The binder covers a largely helical surface on a rhodanese domain-containing protein from Sulfolobaceae. Several leucines, a tyrosine and a tryptophan give this patch its hydrophobic character, while glutamate, lysine and asparagine side chains offer polar partners.

The target sequence is: MMLITERRSPFYPNIQNVPPSVIRKLVKNKAITLIDVRQPWEYEDHHIPGSILLPLDYFKELFPLVLSKNNLVKNGVAIICEHANRSTWLVYTEPSLFKEVKVYNMLGGIELWMIMGYEIEKGMDDNGTLWYKLLTKNLG

The starting design, a minibinder of 66 residues, is: MFEELEEFLEEVKKEEGNEESELVKKTVVESFKEIVKQDISDESKKRKLLALKVVYKMLKELDKKQ

This is the structural model for those sequences.
Amino acid sequence: MMLITERRSPFYPNIQNVPPSVIRKLVKNKAITLIDVRQPWEYEDHHIPGSILLPLDYFKELFPLVLSKNNLVKNGVAIICEHANRSTWLVYTEPSLFKEVKVYNMLGGIELWMIMGYEIEKGMDDNGTLWYKLLTKNLG
Amino acid sequence: MFEELEEFLEEVKKEEGNEESELVKKTVVESFKEIVKQDISDESKKRKLLALKVVYKMLKELDKKQ
Repeated sequence: MMLITERRSPFYPNIQNVPPSVIRKLVKNKAITLIDVRQPWEYEDHHIPGSILLPLDYFKELFPLVLSKNNLVKNGVAIICEHANRSTWLVYTEPSLFKEVKVYNMLGGIELWMIMGYEIEKGMDDNGTLWYKLLTKNLG
Repeated sequence: MFEELEEFLEEVKKEEGNEESELVKKTVVESFKEIVKQDISDESKKRKLLALKVVYKMLKELDKKQ
């Protein structure tokens, strides 16, 4: 059961749970960066155009590098996954990662985004291909 | 142990840039050091360092697109 509403929670002031319609408006204004925490094969099957793949397993260690790029994060980031379970778990278990950035957790995930008829792409970009190789190949 | 990744780190340190790129470089260096110190297998460290490289390259590609 979710304890956080669409408005900011007093307990997690930098984290807002919002429906896909709010995220879509922010994306169309090019105001926020979308970060997809799913696996590369999920991304390849379908993803929101322009989203950046940063798989959950590496998020805690690598999100600080994303934060260091001020122009990328200054207006906030959206954390997205398929159903919002992984994204909600992330923002509640790692709130310290988000102390200095506004975070939008997209309720319903990409599934709800698709039910609403919003934009979807298929396939890999160059970065997604690198993630796929890293996560599926032996390194030594 | 991580010679090719250490070469990557040295290349990052040498890159010229503005104030924002200096913060990114500093963060890469700190993340590299923290990963190397972890009490995990060499294979796991190598995967995390390669992931660090992937994210750095992604951020550089985003700069080119403006």

All structures here are predicted, and every gain or loss in binding is computed from them rather than measured. Each mutant is compared with the parent sequence, the best design up to that point.

The binder meets the target mainly through its second and third helices. Helix 2 lays L23, V24, T27 and V28 along the target stretch from P64 to K69. Helix 3 sets A51, V54 and V55 around target W131, and its K48 and D63 form salt bridges with target E61 and K69, respectively.

The first mutant, Q38->H/M58->H, gives a large predicted loss. In the binder's loop, Q38 hydrogen-bonds to target E61, whereas H38 lies against target M116 in a different binding pose. On helix 3, M58 rests on target I52 and N127, but H58 finds no stable partner. Either swap could be responsible for moving the binder.

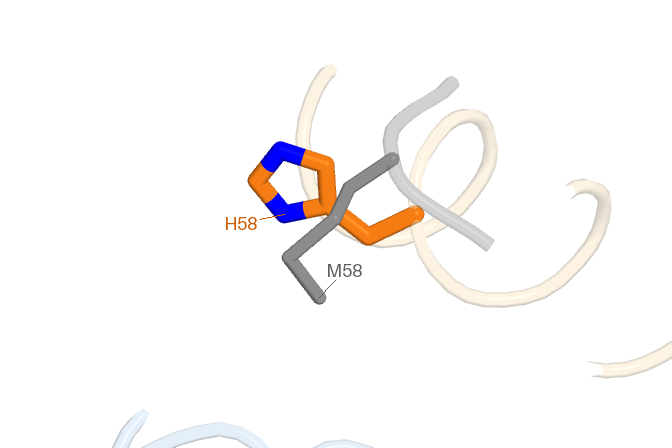
M58->H, with the old binder laid onto the new pose, the old side chain gray and the new one orange; target residues, blue in close-ups, are too distant to appear. Throughout, dashed lines are the polar contacts of just the one model drawn; a bond that most other predictions lack is treated as absent in the text.

V24->Q, on helix 2, leaves predicted binding about level. The valine sits against target S68 and K69, while the glutamine only grazes these and L65. Other contacts come and go, with binder I35 reaching target E61 and binder V55 leaving target W131, and the changes may offset one another. The parent sequence keeps its valine.

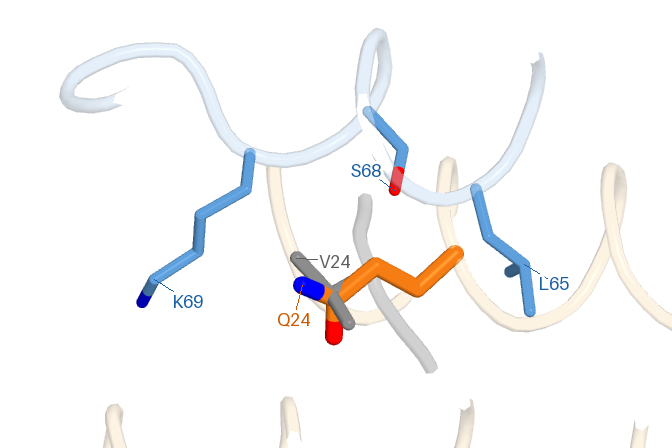
V24->Q beside target L65, S68 and K69.

A large predicted loss follows from T27->I/A51->I. In the parent sequence, T27 on helix 2 touches target P64, L65 and S68, and A51 on helix 3 nestles against target Y58 and W131. Both swaps add hydrophobic bulk, but the mutant cannot be placed reliably on the target, and their effects cannot be separated.

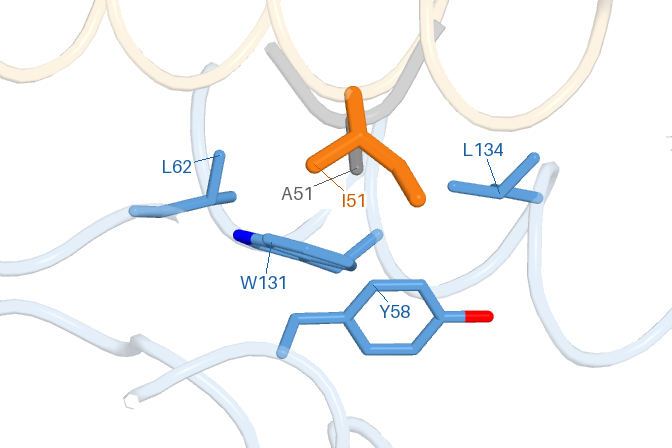
A51->I among target Y58, L62, W131 and L134.

Q38->H/A51->S also comes out as a large predicted loss. It alters the loop residue that bonds to target E61 and puts a hydroxyl where the alanine methyl meets two aromatic rings. Burying that hydroxyl could be costly, although with two swaps and no trustworthy pose, the serine cannot be singled out.

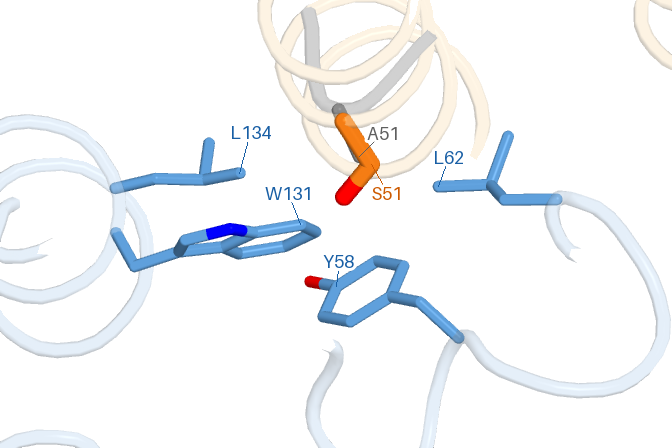
A51->S, laid onto the parent sequence's pose, with target Y58, L62, W131 and L134.

With A51->W alone, the predicted loss is again large. Target Y58 and W131 might seem natural company for another ring, yet no convincing complex emerges. Since a single methyl group already reaches both, an indole probably has no room and would hold helix 3 off the surface.

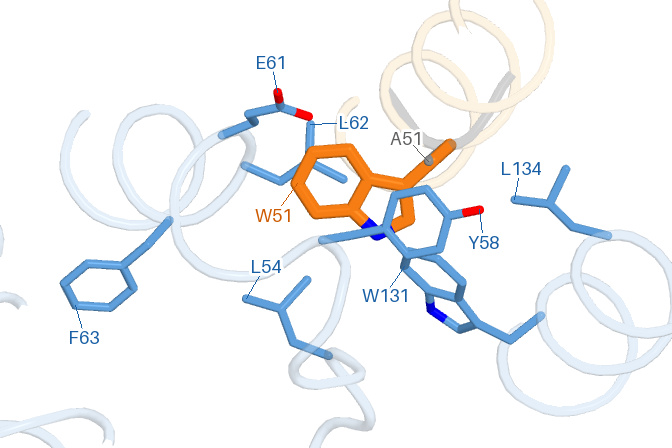
A51->W, superimposed on the parent sequence's pose, with target residues including Y58, L62, W131 and L134.

On helix 2, T27->W produces a large predicted loss. The compact threonine fits along target P64, L65 and S68, while the tryptophan mutant has no well-defined placement. The likely reason is that the two helices approach too closely here to admit such a broad side chain.

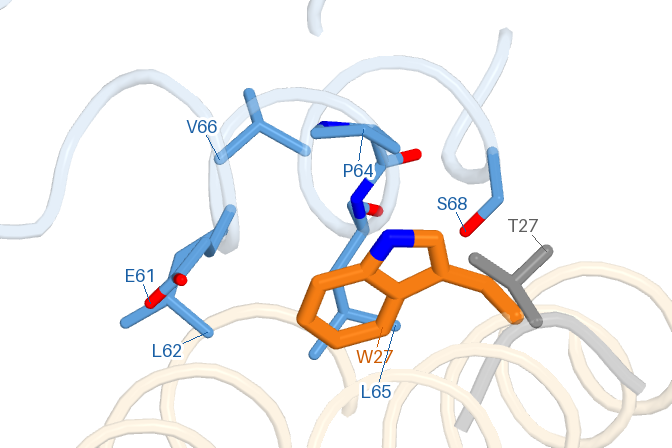
T27->W, laid onto the parent sequence's pose, near target P64, L65, S68 and their neighbors.

The helix 3 swap A51->V brings a large predicted loss as well. Valine adds just two methyl groups to the side chain facing target Y58 and W131, and even so the pose becomes uncertain. This suggests a very tight fit, though valine's branching near the backbone and weaker helix preference may contribute.

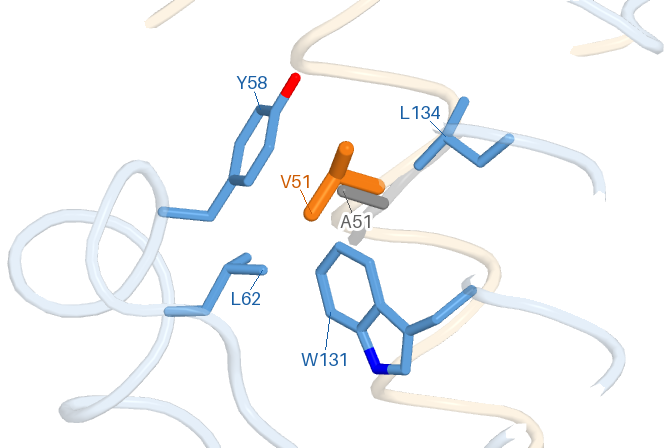
A51->V with target Y58, L62, W131 and L134.

For A51->L, the result is another large predicted loss. Leucine is comfortable in helices and branches farther out, yet it too yields no dependable arrangement against target Y58 and W131. Size is therefore the simplest explanation shared by the leucine, valine and tryptophan mutants.

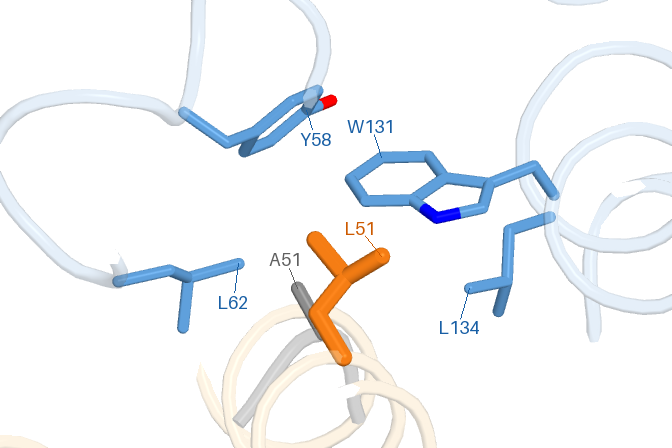
A51->L and the surrounding target Y58, L62, W131 and L134.

K48->R/L59->D, both on helix 3, registers a large predicted loss. Binder K48 pairs with target E61 and binder L59 leans on target L65, but the mutant's contacts cannot be assigned with confidence. Arginine preserves the positive charge, so I suspect the aspartate, which would bring a carboxylate against a leucine. Neither swap is tested alone, however.

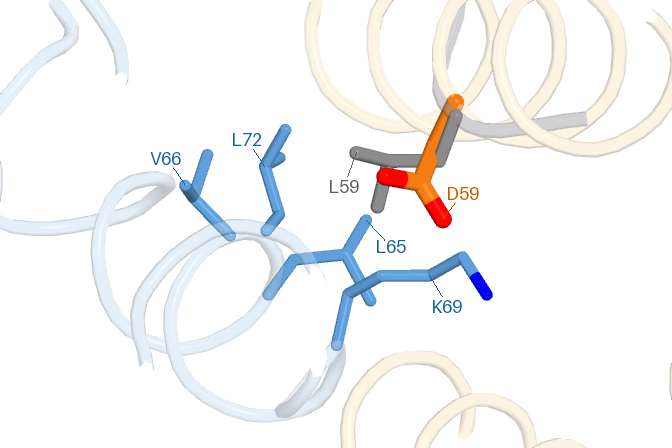
L59->D, overlaid on the parent sequence's pose, with target L65, V66, K69 and L72.

M58->Y makes no appreciable difference to predicted binding. The binder's new tyrosine covers target I52 and N127 just as methionine does, so this spot on helix 3 appears to have room for a ring. A few contacts shift elsewhere, including a new hydrogen bond from binder S31 to the backbone of target E61, without net benefit. The parent sequence is still the starting design.

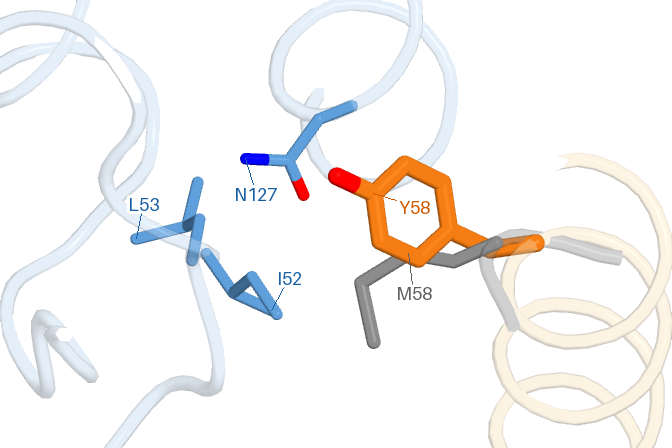
M58->Y next to target I52, L53 and N127.

V54->I, on helix 3, yields a predicted gain. Isoleucine keeps the valine's contacts with target L130 and W131 and extends to L134. Its extra carbon plausibly fills a hydrophobic gap, enough to outweigh a lost hydrogen bond between binder K46 and the backbone of target L139. I54 is carried into the parent sequence.

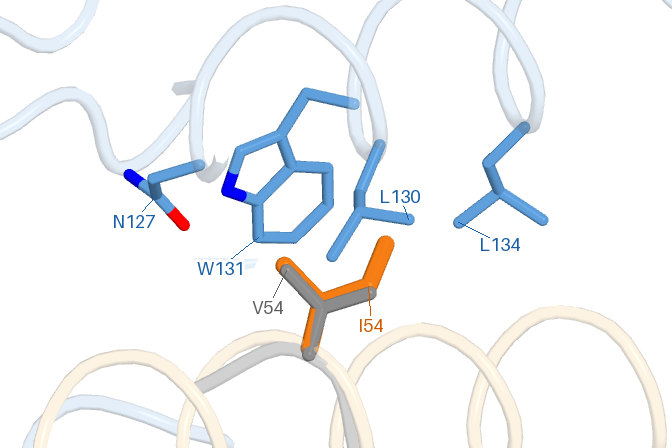
V54->I with target N127, L130, W131 and L134.

Predicted binding holds steady with R47->E. This helix 3 arginine bonds to the backbone of target L134 and K137 and lies against L134 and L139. Glutamate gives all that up for a salt bridge to target K137. One polar arrangement apparently substitutes for the other, and R47 stays.

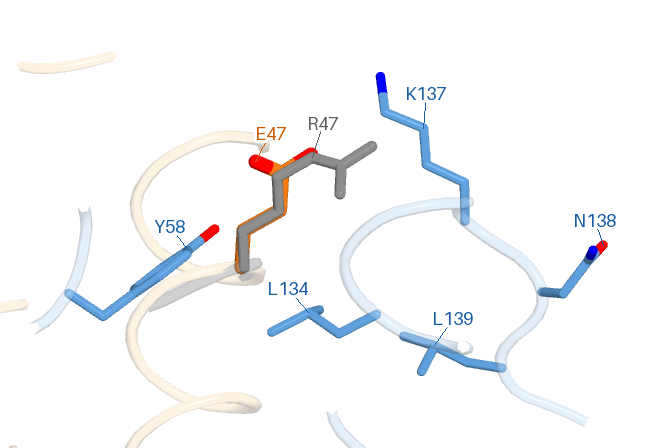
R47->E near target Y58, L134, K137, N138 and L139.

L52->F leads to a large predicted loss. Locally, the helix 3 swap looks harmless, since leucine touches target L62 and phenylalanine touches both L62 and L65. Over on helix 2, however, binder E20 loses its hydrogen bonds to target N70 and N71, and binder V24 parts from target K69. The ring may wedge that end of the helix away.

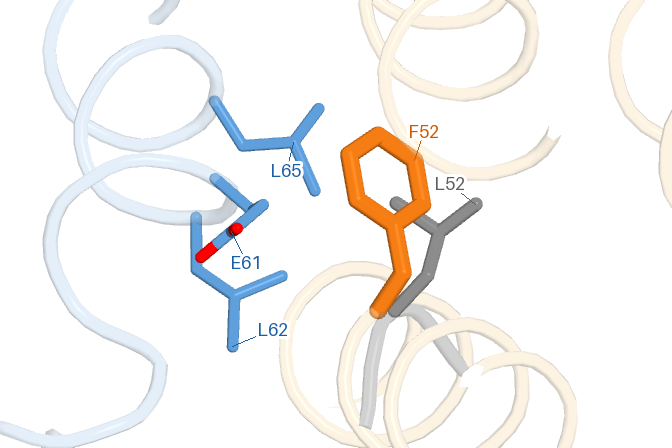
L52->F facing target E61, L62 and L65.

The helix 2 pair V28->A/S31->I delivers a predicted gain. Binder position 28 stays in contact with target L65 despite shrinking, and position 31 goes from a serine that skims target E61 to an isoleucine resting on L65. Better hydrophobic cover for that leucine is a reasonable explanation, perhaps with alanine making room, but neither swap is isolated. Although binder E20 loses its bond to the backbone of target N70, both swaps join I54 in the parent sequence.

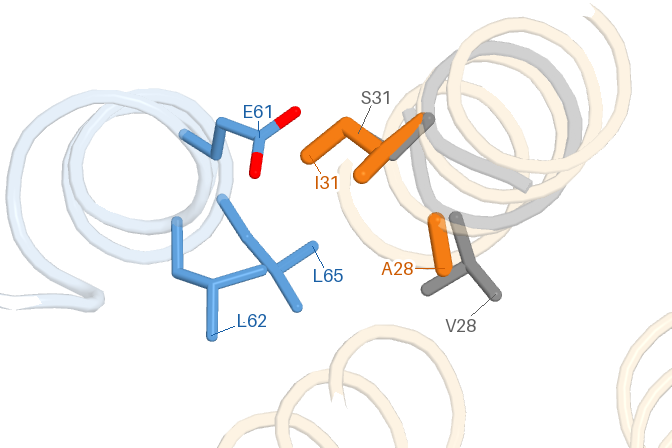
V28->A/S31->I with target E61, L62 and L65.

E20->D is essentially neutral in the prediction. On helix 2, glutamate lies against target K69 and N71, forming a salt bridge with the first and a hydrogen bond with the second. The shorter aspartate retains only the hydrogen bond, which suggests that this salt bridge adds little. The swap is not kept.

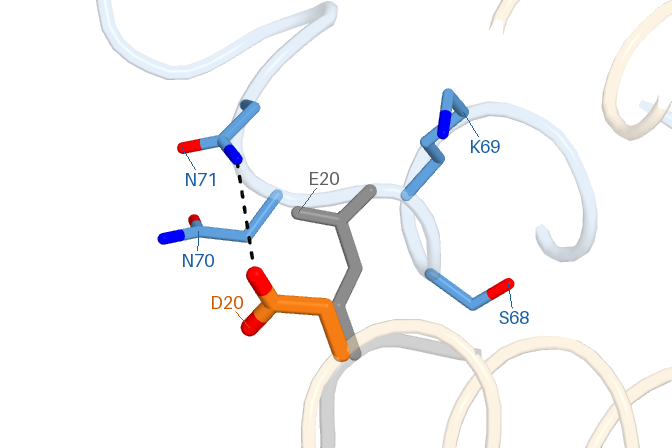
E20->D alongside target S68, K69, N70 and N71.

Neither a predicted gain nor a loss emerges from I54->T/L62->I, both on helix 3. Threonine holds on to target L130 and W131 but no longer reaches L134, while the binder's I62 adds target K69 to the existing contact with L72. Binder K46 also recovers its bond to the backbone of target L139. These effects may cancel, and the parent sequence is unchanged.

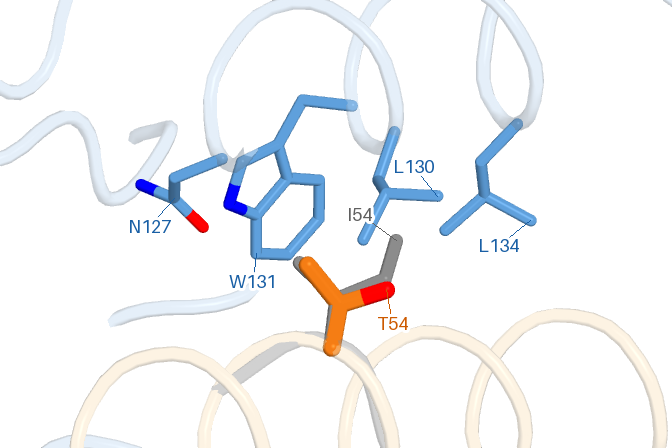
I54->T with target N127, L130, W131 and L134.

With L5->E, predicted binding stays about where it is. The position belongs to the binder's first helix, and neither leucine nor glutamate makes a lasting contact with the target, which probably explains the indifference. L5 remains.

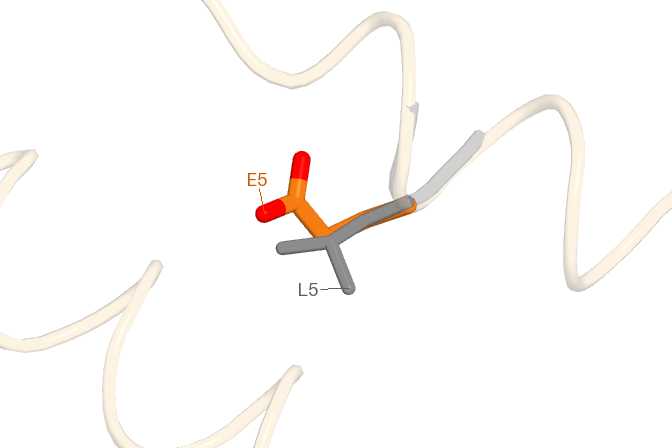
L5->E, with no target residue near enough to be drawn.

E20->D/L62->F amounts to a predicted tie with the parent sequence. The aspartate now only brushes target S68 through N71, without the glutamate's salt bridge or hydrogen bond. On helix 3, phenylalanine keeps the leucine's contact with target L72 and adds N71. The ring may compensate, or both positions may simply be permissive. Neither swap is carried forward.

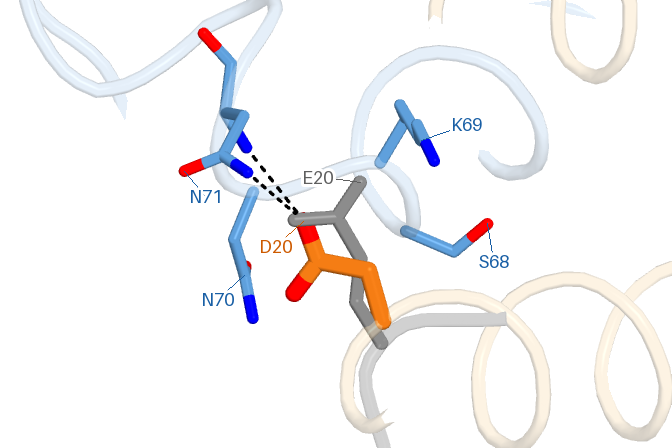
E20->D in the double mutant, with target S68, K69, N70 and N71.

L52->E incurs a large predicted loss. The binder's leucine sits against target L62, and the glutamate mutant has no credible docking arrangement. A carboxylate would be poorly solvated among these leucines and might also be repelled by target E61. Taken with the phenylalanine result, this suggests that the position depends on both shape and hydrophobicity.

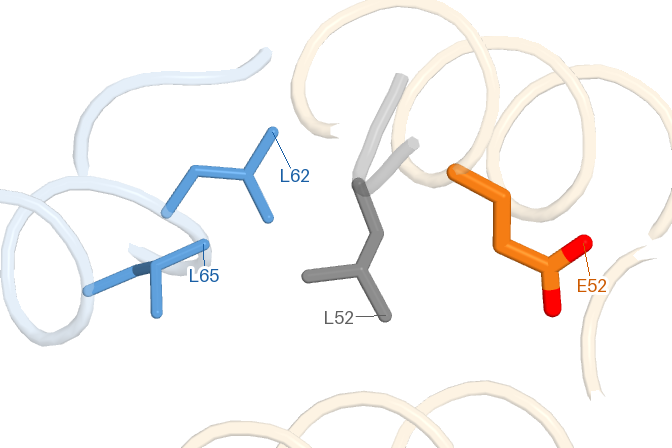
L52->E, laid onto the parent sequence's pose, with target L62 and L65.

The best design overall is V28->A/S31->I/V54->I, which shows a large predicted gain over the start and has a confidently modelled interface. Its sequence is: MFEELEEFLEEVKKEEGNEESELVKKTAVEIFKEIVKQDISDESKKRKLLALKIVYKMLKELDKKQ

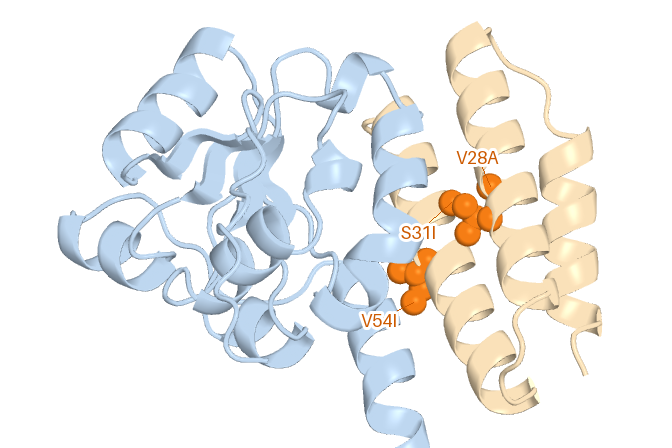
The whole final complex, with the target pale blue, the binder pale orange, and the side chains from V28->A/S31->I/V54->I as orange spheres.

What the predictions favor against this target is a closely fitted hydrophobic face. On binder helix 3, that means a tiny alanine at 51 against target Y58 and W131, leucine at 52 against target L62, and isoleucine at 54 spanning target L130, W131 and L134. Target L65 is the other focus, surrounded by binder V55, Y56 and L59 together with a compact T27 and the A28 and I31 pair from helix 2.

Around this core, the best design keeps polar links from binder Q38 and K48 to target E61, and from binder D63 to target K69, though their individual worth is untested. Binder positions 20, 24, 47, 58 and 62 each accept at least one alternative with little predicted change. The things to avoid in the binder, by these predictions, are added bulk at 51, tryptophan at 27, a ring or a negative charge at 52 and, less certainly, an acid at 59 or histidine at 38 or 58.